Target, the ribosomal processing cysteine protease Prp from Bacillus (possibly just one domain of it): MIEINITRASNQLLKSVTISGHAEYDEPGKDIVCAGVSAVTFGAANAVEELCGIALHVEQGKSGFLRFVIPTGMDGDKLEKTHFLMEGMLVSLKTIEESYSDFIKITTN

Starting binder, a 113-residue nanobody (VHH): DVQLVESGGGLVQPGGSLRLSCAASESISNALFLAWYRQGPGEQRELVAVIFTGGGPLYADSVKGRFTISRDNAKNMVYLLMSNLRPEDTAVYYCNRNIFGPWGQGTQVTVSS

A model of the two together, with the target as the first chain:
């Protein structure tokens, strides 16, 4: 099962996305979910850089094998656009979860 | 279905350099992204670097300024140029165009003091 953990700051802005879990290609439909999650996640990271000039932090650590952290200290325009794109990513991931709940679980802390 | 074969690993001293190669079995010119991951002893596999078709690359903070990801679409190759290597860079390195696999054999990098 793919596990996606979302954290939010006290003001409810997205803070981090952590992706972990086991990926196997031997089950029907798992290839589609793996490709979809990969495209949505990396696509959002790329969009934030291309459109906002903001590079997400890539943290390495104990809790997962891919962790993006939204930098702090952005001006208001960059802040709004960056978080809008990342919320769009979350909506897309939730759409995948809705159709493929046996393969993906999203948790917000 | 897509085969990615990693190579170029080896034993290197701290401060040394290596260039890892990733050969794809299919054209990568239309790949949205290509990434390098690594897995150290007893650790989970983790993202090291990603290169996008249209955007600049992203790097893990621990390798930023030391590693460079690049691609050669004509040769169907992805590279990871590693410089100023440290013992903590010791891992099996994997390339992929997904987060989850499938994974190749990887290429071992050992930085020995």
């Amino acid at each position: 099962m793919i596990e996606i953990n979302i954290t939010r700051a006290s003001n409810q802005l997205l803070k981090s996305v952590t992706i972990s879990g086991h990926a196997e290609y031997d089950e029907p439909g798992k290839d589609i979910v793996c490709a979809g999650v990969s495209a949505v996640t990396f696509g959002a990271a790329n969009a934030v850089e291309e459109l906002c000039g903001i590079a997400l932090h890539v943290e390495q650590g104990k809790s997962g094998f891919l962790r993006f952290v939204i930098p702090t200290g952005m001006d208001g325009d960059k802040l709004e656009k960056t978080h809008f794109l990342m919320e769009g990513m979350l909506v897309s991931l939730k759409t995948i979860e809705e159709s493929y709940s046996d393969f993906i679980k999203i948790t917000t802390n | 279905d897509v085969q990615l074969v990693e190579s170029g690993g080896g034993l290197v001293q701290p401060g040394g350099s290596l260039r890892l190669s990733c050969a794809a079995s299919e054209s990568i010119s239309n790949a949205l992204f290509l990434a390098w991951y690594r897995q150290g002893p007893g650790e989970q596999r983790e993202l090291v670097a990603v290169i996008f078709t249209g955007g600049g690359p992203l790097y893990a903070d621990s390798v930023k300024g030391r590693f460079t990801i690049s691609r050669d679409n004509a040769k169907n190759m992805v590279y990871l140029l590693m410089s100023n290597l440290r013992p903590e860079d010791t891992a099996v390195y994997y390339c992929n165009r997904n987060i989850f696999g499938p994974w190749g054999q990887g290429t071992q990098v050992t930085v020995s003091s």

The site took in a helical stretch of the target from C34 to E50, strand residues such as I2, I19, F65, L66 and F68, and loops around Y25 and A55 to G64. The nanobody met it with all three CDRs and part of its framework. Numbering is sequential along each chain and follows no antibody scheme.

All structures and outcomes here were computed, and none was measured in an assay. Each step made substitutions in the incumbent, the best design up to that point, and was compared with it.

Step 1 was G56S+L58M+F100P. In CDR2, G56 had grazed the target's E49 and E50 and L58 had rested on its A55, while F100 in CDR3 had packed against the target's I2, I19, A23, C34, V37 and F65. The variant was predicted to bind far worse, with no reliable pose. Losing a large ring from such nonpolar surroundings was a plausible cause, though the three changes could not be separated.

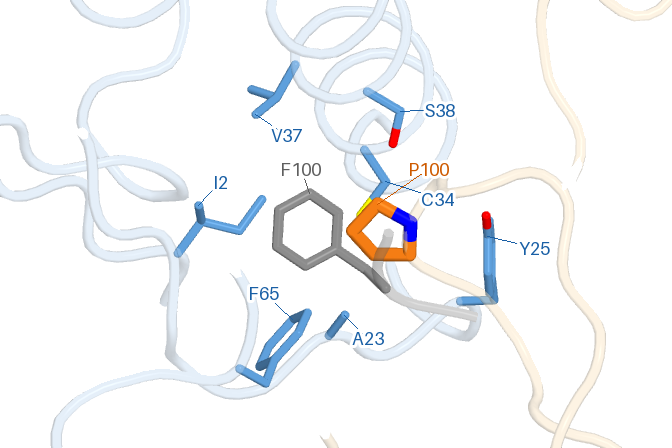
F100P laid onto the earlier design's pose near target I2, C34, V37 and F65, with the old side chain gray, the new one orange and target residues blue. Dashes in these pictures mark polar contacts in a single prediction; some don't hold up in repeat predictions, and the text doesn't count them.

Step 2 made F100I alone, replacing the ring in that same hydrophobic pocket. The modelled interaction got much weaker, and the binder could not be placed with confidence. Isoleucine is hydrophobic too, so the pocket probably depended on the reach and flat shape of phenylalanine.

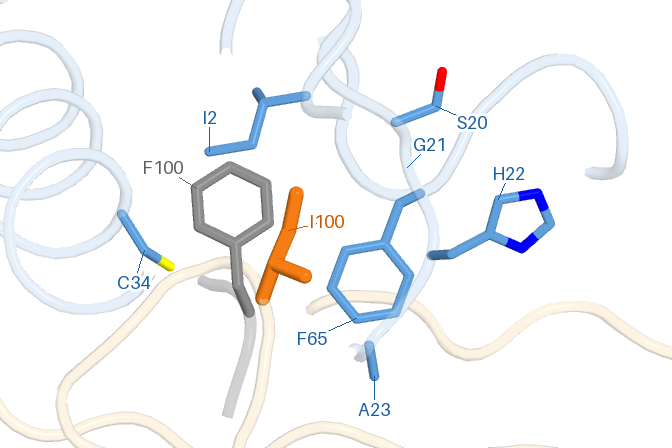
F100I with target I2, A23, C34 and F65.

In step 3, G55P+G56K+P102V, the backbone of G55 had hydrogen-bonded to the target's E50, G56 had lain lightly against E49 and E50, and P102 had packed on the target's Y25. The combination was computed to be strongly unfavorable and gave no dependable pose. Replacing two adjacent glycines, one with rigid proline, may have distorted CDR2, but no single substitution could be blamed.

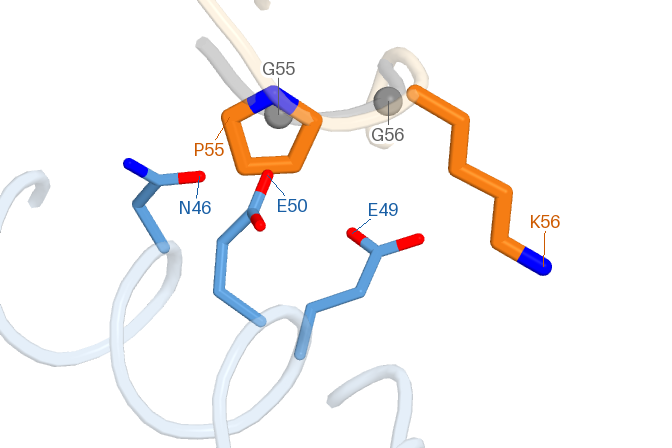
G56K and G55P laid onto the earlier design's pose beside target N46, E49 and E50.

Step 4 was G56R, at the glycine that only brushed the two target glutamates. This design was predicted to bind better and became the incumbent. R56 packed against E49 and E50, formed salt bridges with both, and hydrogen-bonded to the target's N46. A long, positively charged side chain suits such an acidic patch, which likely explained the gain.

Elsewhere, the binder's L58 picked up the target's F68 and its D61 picked up H57. Backbone hydrogen bonds from the binder's G55 to E50 and G101 to Y25 disappeared.

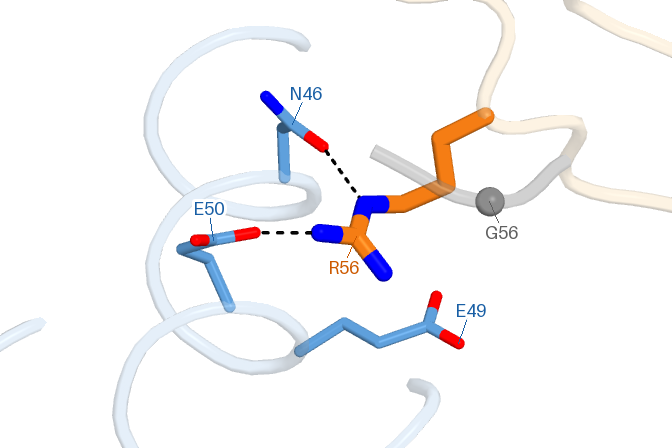
G56R with target N46, E49 and E50.

Step 5 tried F100P by itself, where the phenylalanine still touched the target's I2, I19, A23, C34, V37 and F65. Predicted binding fell sharply. Proline kept only F65 from that set and added a backbone hydrogen bond to the target's Y25. Next door, the binder's I99 lost its backbone hydrogen bond to S38 and its packing on F42, so the proline seemed both to vacate the pocket and to unsettle the loop.

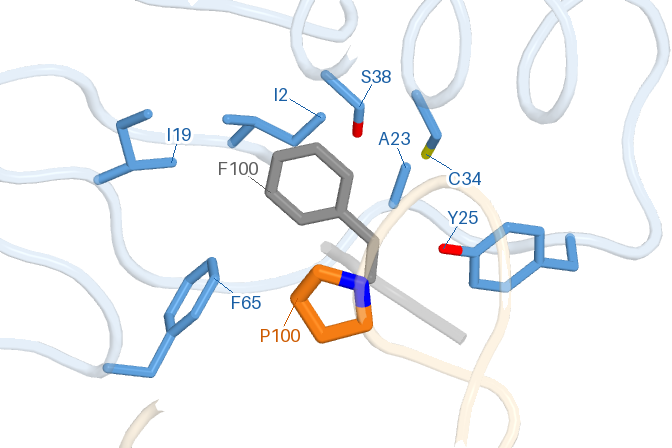
F100P among target I2, I19, Y25, C34 and F65.

With F100R, step 6 exchanged the same pocket-filling ring for arginine. The result was computed to be highly unfavorable, and no convincing complex emerged. Arginine has length, but burying its charge among nonpolar side chains would be expected to cost a great deal.

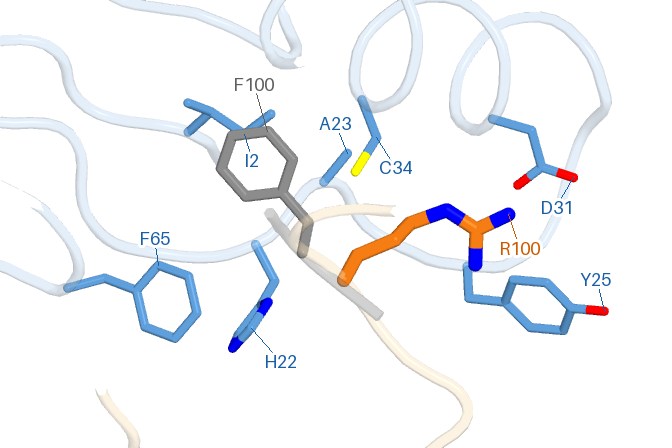
F100R with target I2, A23, D31, C34 and F65.

Step 7 combined L58M+I99L+G101L. L58 had packed on the target's V58 and F68, and G101 had no consistent partner. I99 had touched the target's I19, S38, F42, F65 and L66, with a backbone hydrogen bond to S38. The modelled interaction got weaker.

M58 added the target's A45 and L101 reached Y25, while the binder's L32 gained packing on A39. However, L99 let go of F65 and L66, and F100 lost V37. Looser seating of CDR3 may have outweighed the additions, though the cause could not be assigned to one substitution.

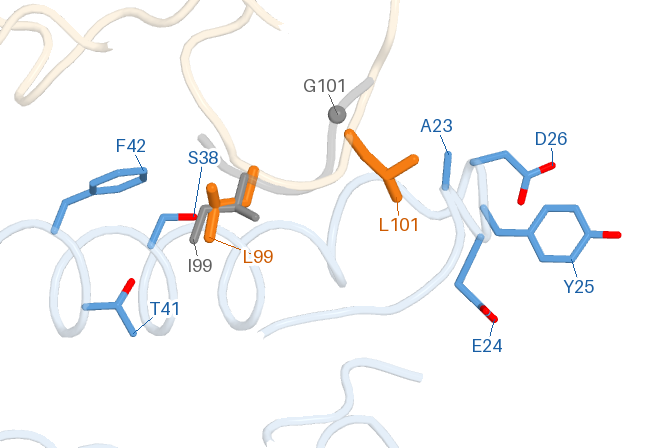
I99L and G101L with target Y25, S38, T41 and F42.

Step 8 was F52N, at a CDR2 ring that had lain against the target's F42 and N46. It was predicted to bind worse. Asparagine left F42 and scarcely reached N46. The binder's R56 also lost its hydrogen bond to N46 and its packing on E49, and F33 lost S38, although D61 gained a hydrogen bond to the backbone of the target's V58. The ring probably both covered F42 and helped position the arginine.

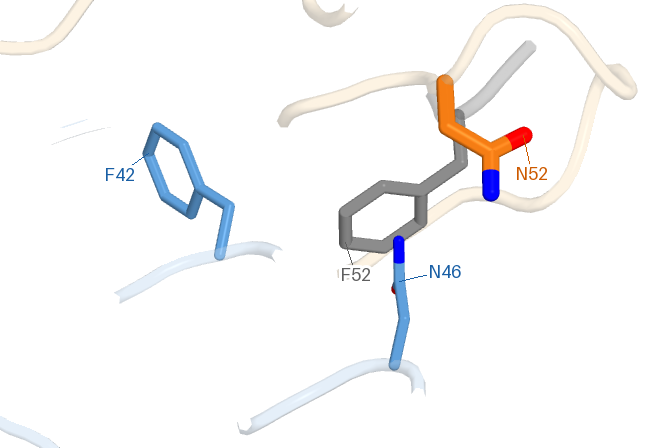
F52N with target F42 and N46.

Step 9 made V50Y+F52K+Y59K. The binder's V50 and F52 had both packed on the target's F42, F52 had also met N46, and Y59 had just skimmed the target's V58. The modelled interaction became far weaker, without a trustworthy pose. Crowding F42 with tyrosine while swapping its other partner for a charge could have been responsible, though these effects were not isolated.

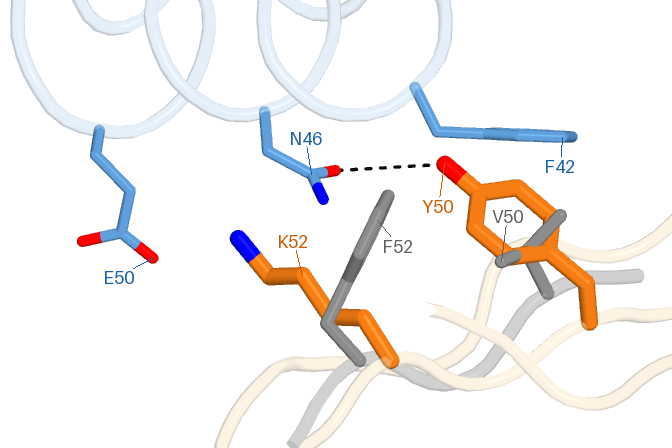
F52K and V50Y near target F42, N46 and E50.

Step 10, N98D+F100L+P102R, changed three CDR3 residues. N98 had been in slight contact with the target's C34 and S38, F100 had occupied its pocket, and P102 had rested on the target's Y25. This set was predicted to bind much worse.

D98 remained marginal, and R102 traded Y25 for a salt bridge with the target's D26. L100 held I2, A23 and F65 and added S20, but lost I19, C34 and V37, while the binder's R56 stopped packing on E50. An underfilled pocket would fit the earlier results at position 100, and the new salt bridge did not rescue the combination.

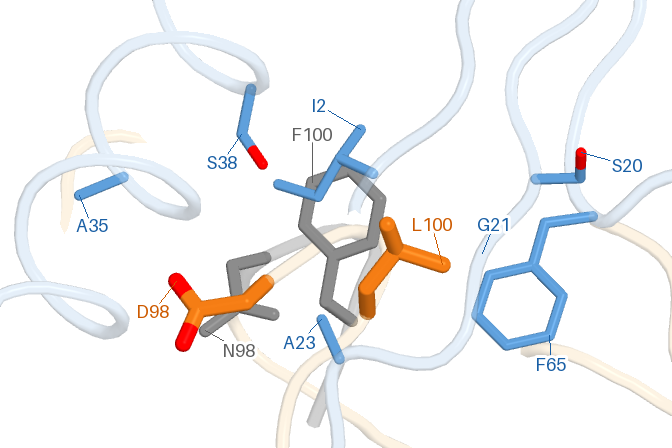
F100L and N98D with target I2, S20, A23, A35, S38 and F65.

Step 11 was R56S+N98Y+F100P. R56 had engaged the target's N46, E49 and E50, N98 had grazed C34 and S38, and F100 had sat in the hydrophobic pocket. The changes were computed to be very unfavorable, and the binder found no settled position. F100P alone had already caused a large predicted loss, and removing the arginine's salt bridges probably added to it.

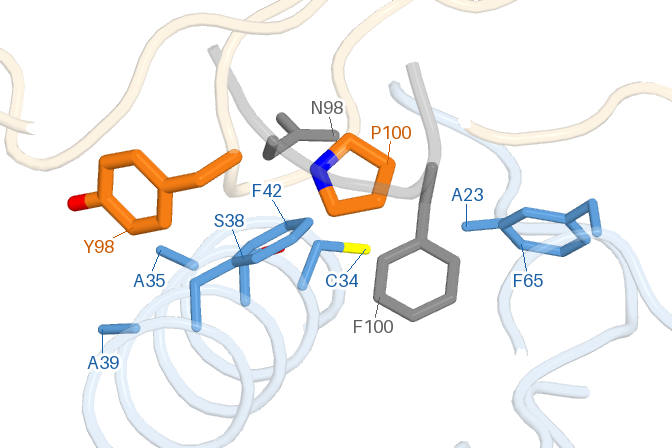
F100P and N98Y laid onto the earlier design's pose near target A23, C34, S38, F42 and F65.

Step 12 made G101S, at a glycine with no lasting target contact. The modelled interaction weakened. Serine found no partner either, but the binder's F100 exchanged the target's V37 for S20, and R56 lost its packing on E49. Glycine's backbone freedom may have helped seat the neighboring ring, since V37 had also dropped out in the variant carrying G101L.

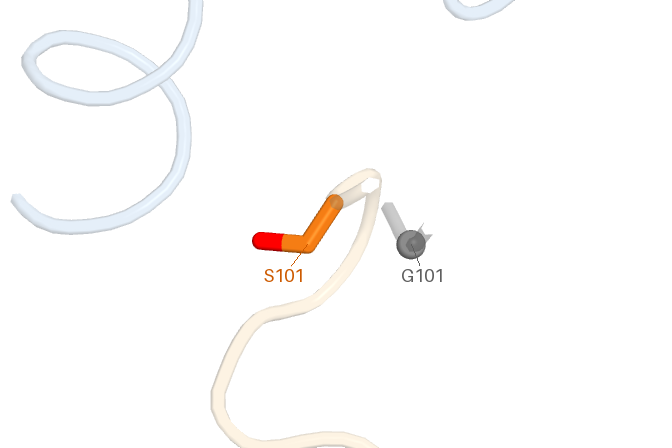
G101S, with no target residue close enough to be drawn.

Step 13 brought L32P+L34I+I99M. In CDR1, L32 had only skimmed the target's A39 and L34 had no regular contact. I99 had packed on the target's I19, S38, F42, F65 and L66. The variant was predicted to bind better and took over as incumbent, carrying R56 with it.

M99 gave up F65 but added T41, and it kept the other contacts and the backbone hydrogen bond to S38. Unlike leucine, it held on to L66, perhaps because its long, unbranched side chain fitted better between helix and strand. The binder's F33 gained A39, and D61 gained a hydrogen bond to the backbone of the target's V58. P32 and I34 made no steady contact but could have reshaped CDR1, so the credit belonged to the three substitutions together.

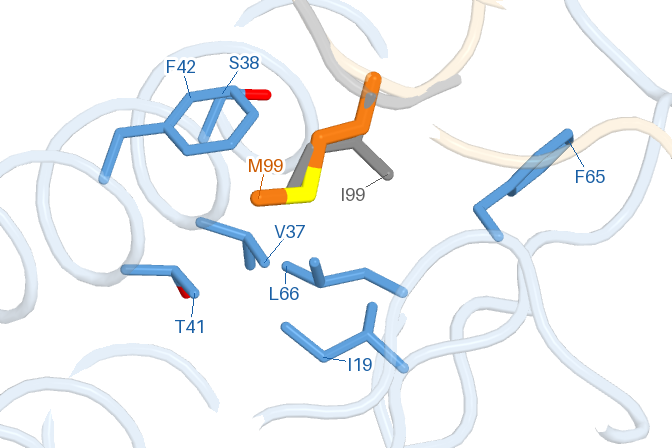
I99M with target I19, S38, T41, F42, F65 and L66.

Step 14, A31I+T53V+G54S, altered three residues that had no persistent contact with the target. Predicted binding was essentially unchanged, and the incumbent stayed. The new side chains did not engage the target either, which probably explained the indifference. The binder's D61 lost a hydrogen bond to the target's H57 at no evident cost.

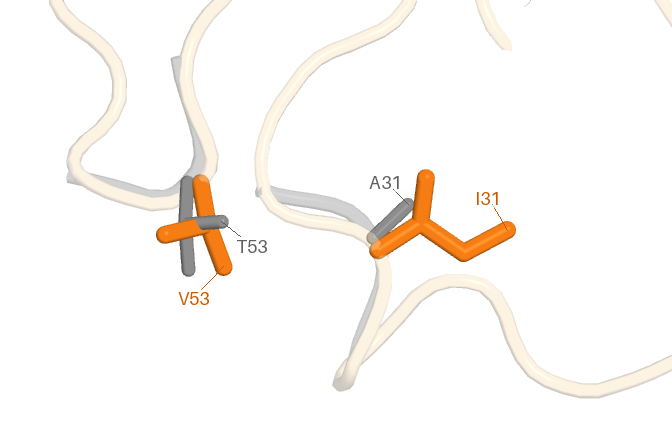
A31I and T53V, with no target residue near enough to show.

Step 15 was R56Y+L58F+G101S. R56 had bonded to the target's N46 and both glutamates, L58 had packed on the target's V58 and F68, and G101 now lightly touched Y25. The modelled interaction got far weaker, and no credible pose was obtained. Tyrosine cannot replace salt bridges, and G101S had been computed to be unfavorable alone, so the part played by L58F remained unclear.

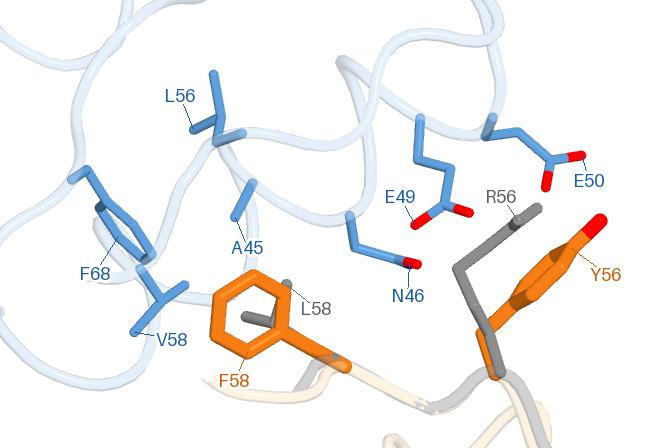
R56Y and L58F laid onto the earlier design's pose near target N46, E49, E50, V58 and F68.

Step 16 took A31I alone, at an alanine that stood clear of the target. It was computed to be about neutral and was not kept. Isoleucine also stayed out of contact, so the extra hydrophobic bulk apparently had nothing to pack against.

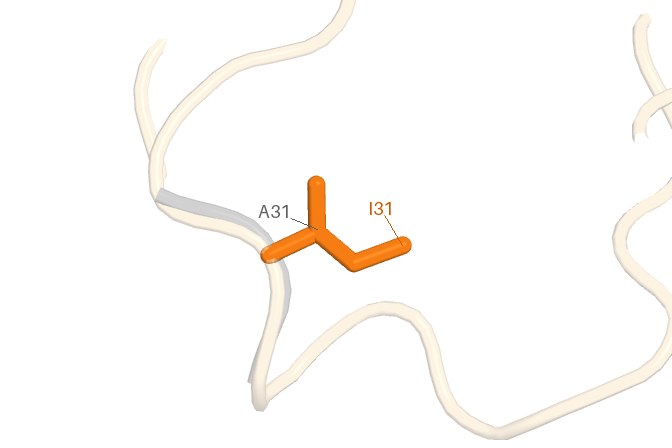
A31I, with no target residue within drawing range.

In step 17, N30S+T53V+G54S, none of the original residues had a steady target partner. The design was predicted to bind about as well as the incumbent, which was retained. The replacements likewise stayed off the target, suggesting that these positions tolerated modest changes because they lay outside the interface.

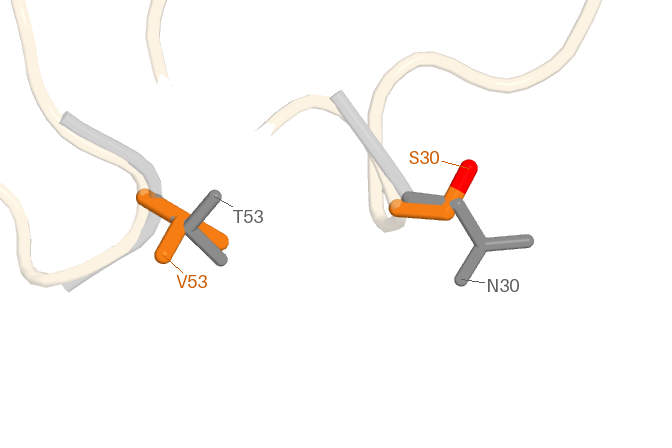
N30S and T53V, with no nearby target residue to display.

Step 18 made F52L+L58F+Y59R. F52 had covered the target's F42 and N46, L58 had met the target's V58 and F68, and Y59 had brushed V58. Binding was predicted to be far worse, and the placement of the binder was uncertain. Losing the ring at 52 would agree with the F52N result, but the bulkier F58 or the charged R59 could also have contributed.

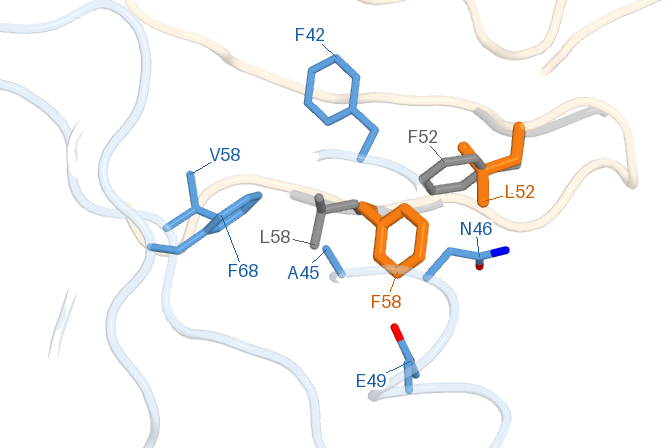
L58F and F52L laid onto the earlier design's pose near target F42, N46, V58 and F68.

Step 19 was R56M+L58V+F100W. R56 had held the target's N46, E49 and E50, L58 had packed on its V58 and F68, and F100 had contacted its I2, I19, C34, V37 and F65. The set was computed to be heavily unfavorable, leaving no well-defined complex. Methionine lacked the charge, valine was shorter, and tryptophan may have been too large for the pocket. Any of these could have mattered.

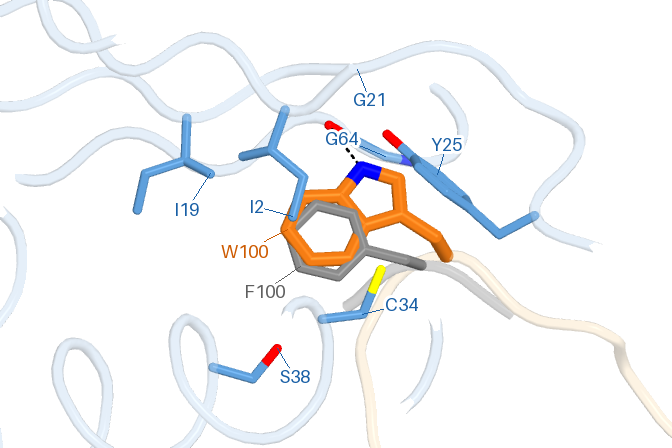
F100W with target I2, I19, Y25, C34 and S38.

The best design overall came from step 13 and carried L32P+L34I+G56R+I99M. It was predicted to bind far better than the start, with moderate confidence in the modelled interface.

Final sequence: DVQLVESGGGLVQPGGSLRLSCAASESISNAPFIAWYRQGPGEQRELVAVIFTGGRPLYADSVKGRFTISRDNAKNMVYLLMSNLRPEDTAVYYCNRNMFGPWGQGTQVTVSS

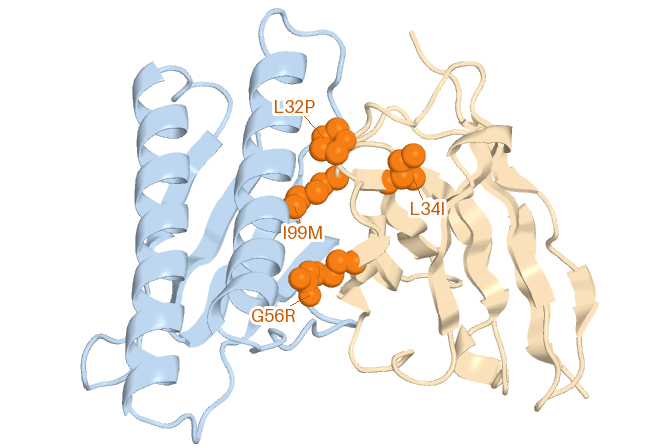
The whole final complex, with the target pale blue, the binder pale orange and the side chains that differ from the start as orange spheres.

Against this target, the predictions favored phenylalanine at binder position 100, filling the pocket formed by the target's I2, I19, C34, V37 and F65. Isoleucine, proline and arginine each caused a large predicted loss there, as did combinations containing leucine or tryptophan. The ring was best flanked by glycine at 101 and a flexible hydrophobic residue at 99 that reached the target's L66. That residue was methionine in the best design, though it was never tested alone.

In CDR2, the predictions favored arginine at 56 against the target's N46, E49 and E50, and phenylalanine at 52, covering the target's F42 along with the binder's F33, L47 and V50. Leucine at 58 was the safest choice, although it was only ever replaced in combinations. The framework's L47 and D61 made backbone hydrogen bonds with the target's F65 and V58, and were never varied.

The changes tried at binder positions 30, 31, 53 and 54 made little computed difference. What the predictions argued against was shrinking or charging the side chain in the hydrophobic pocket, removing the ring over F42, giving up the positive charge opposite the glutamates, or adding a side chain at 101.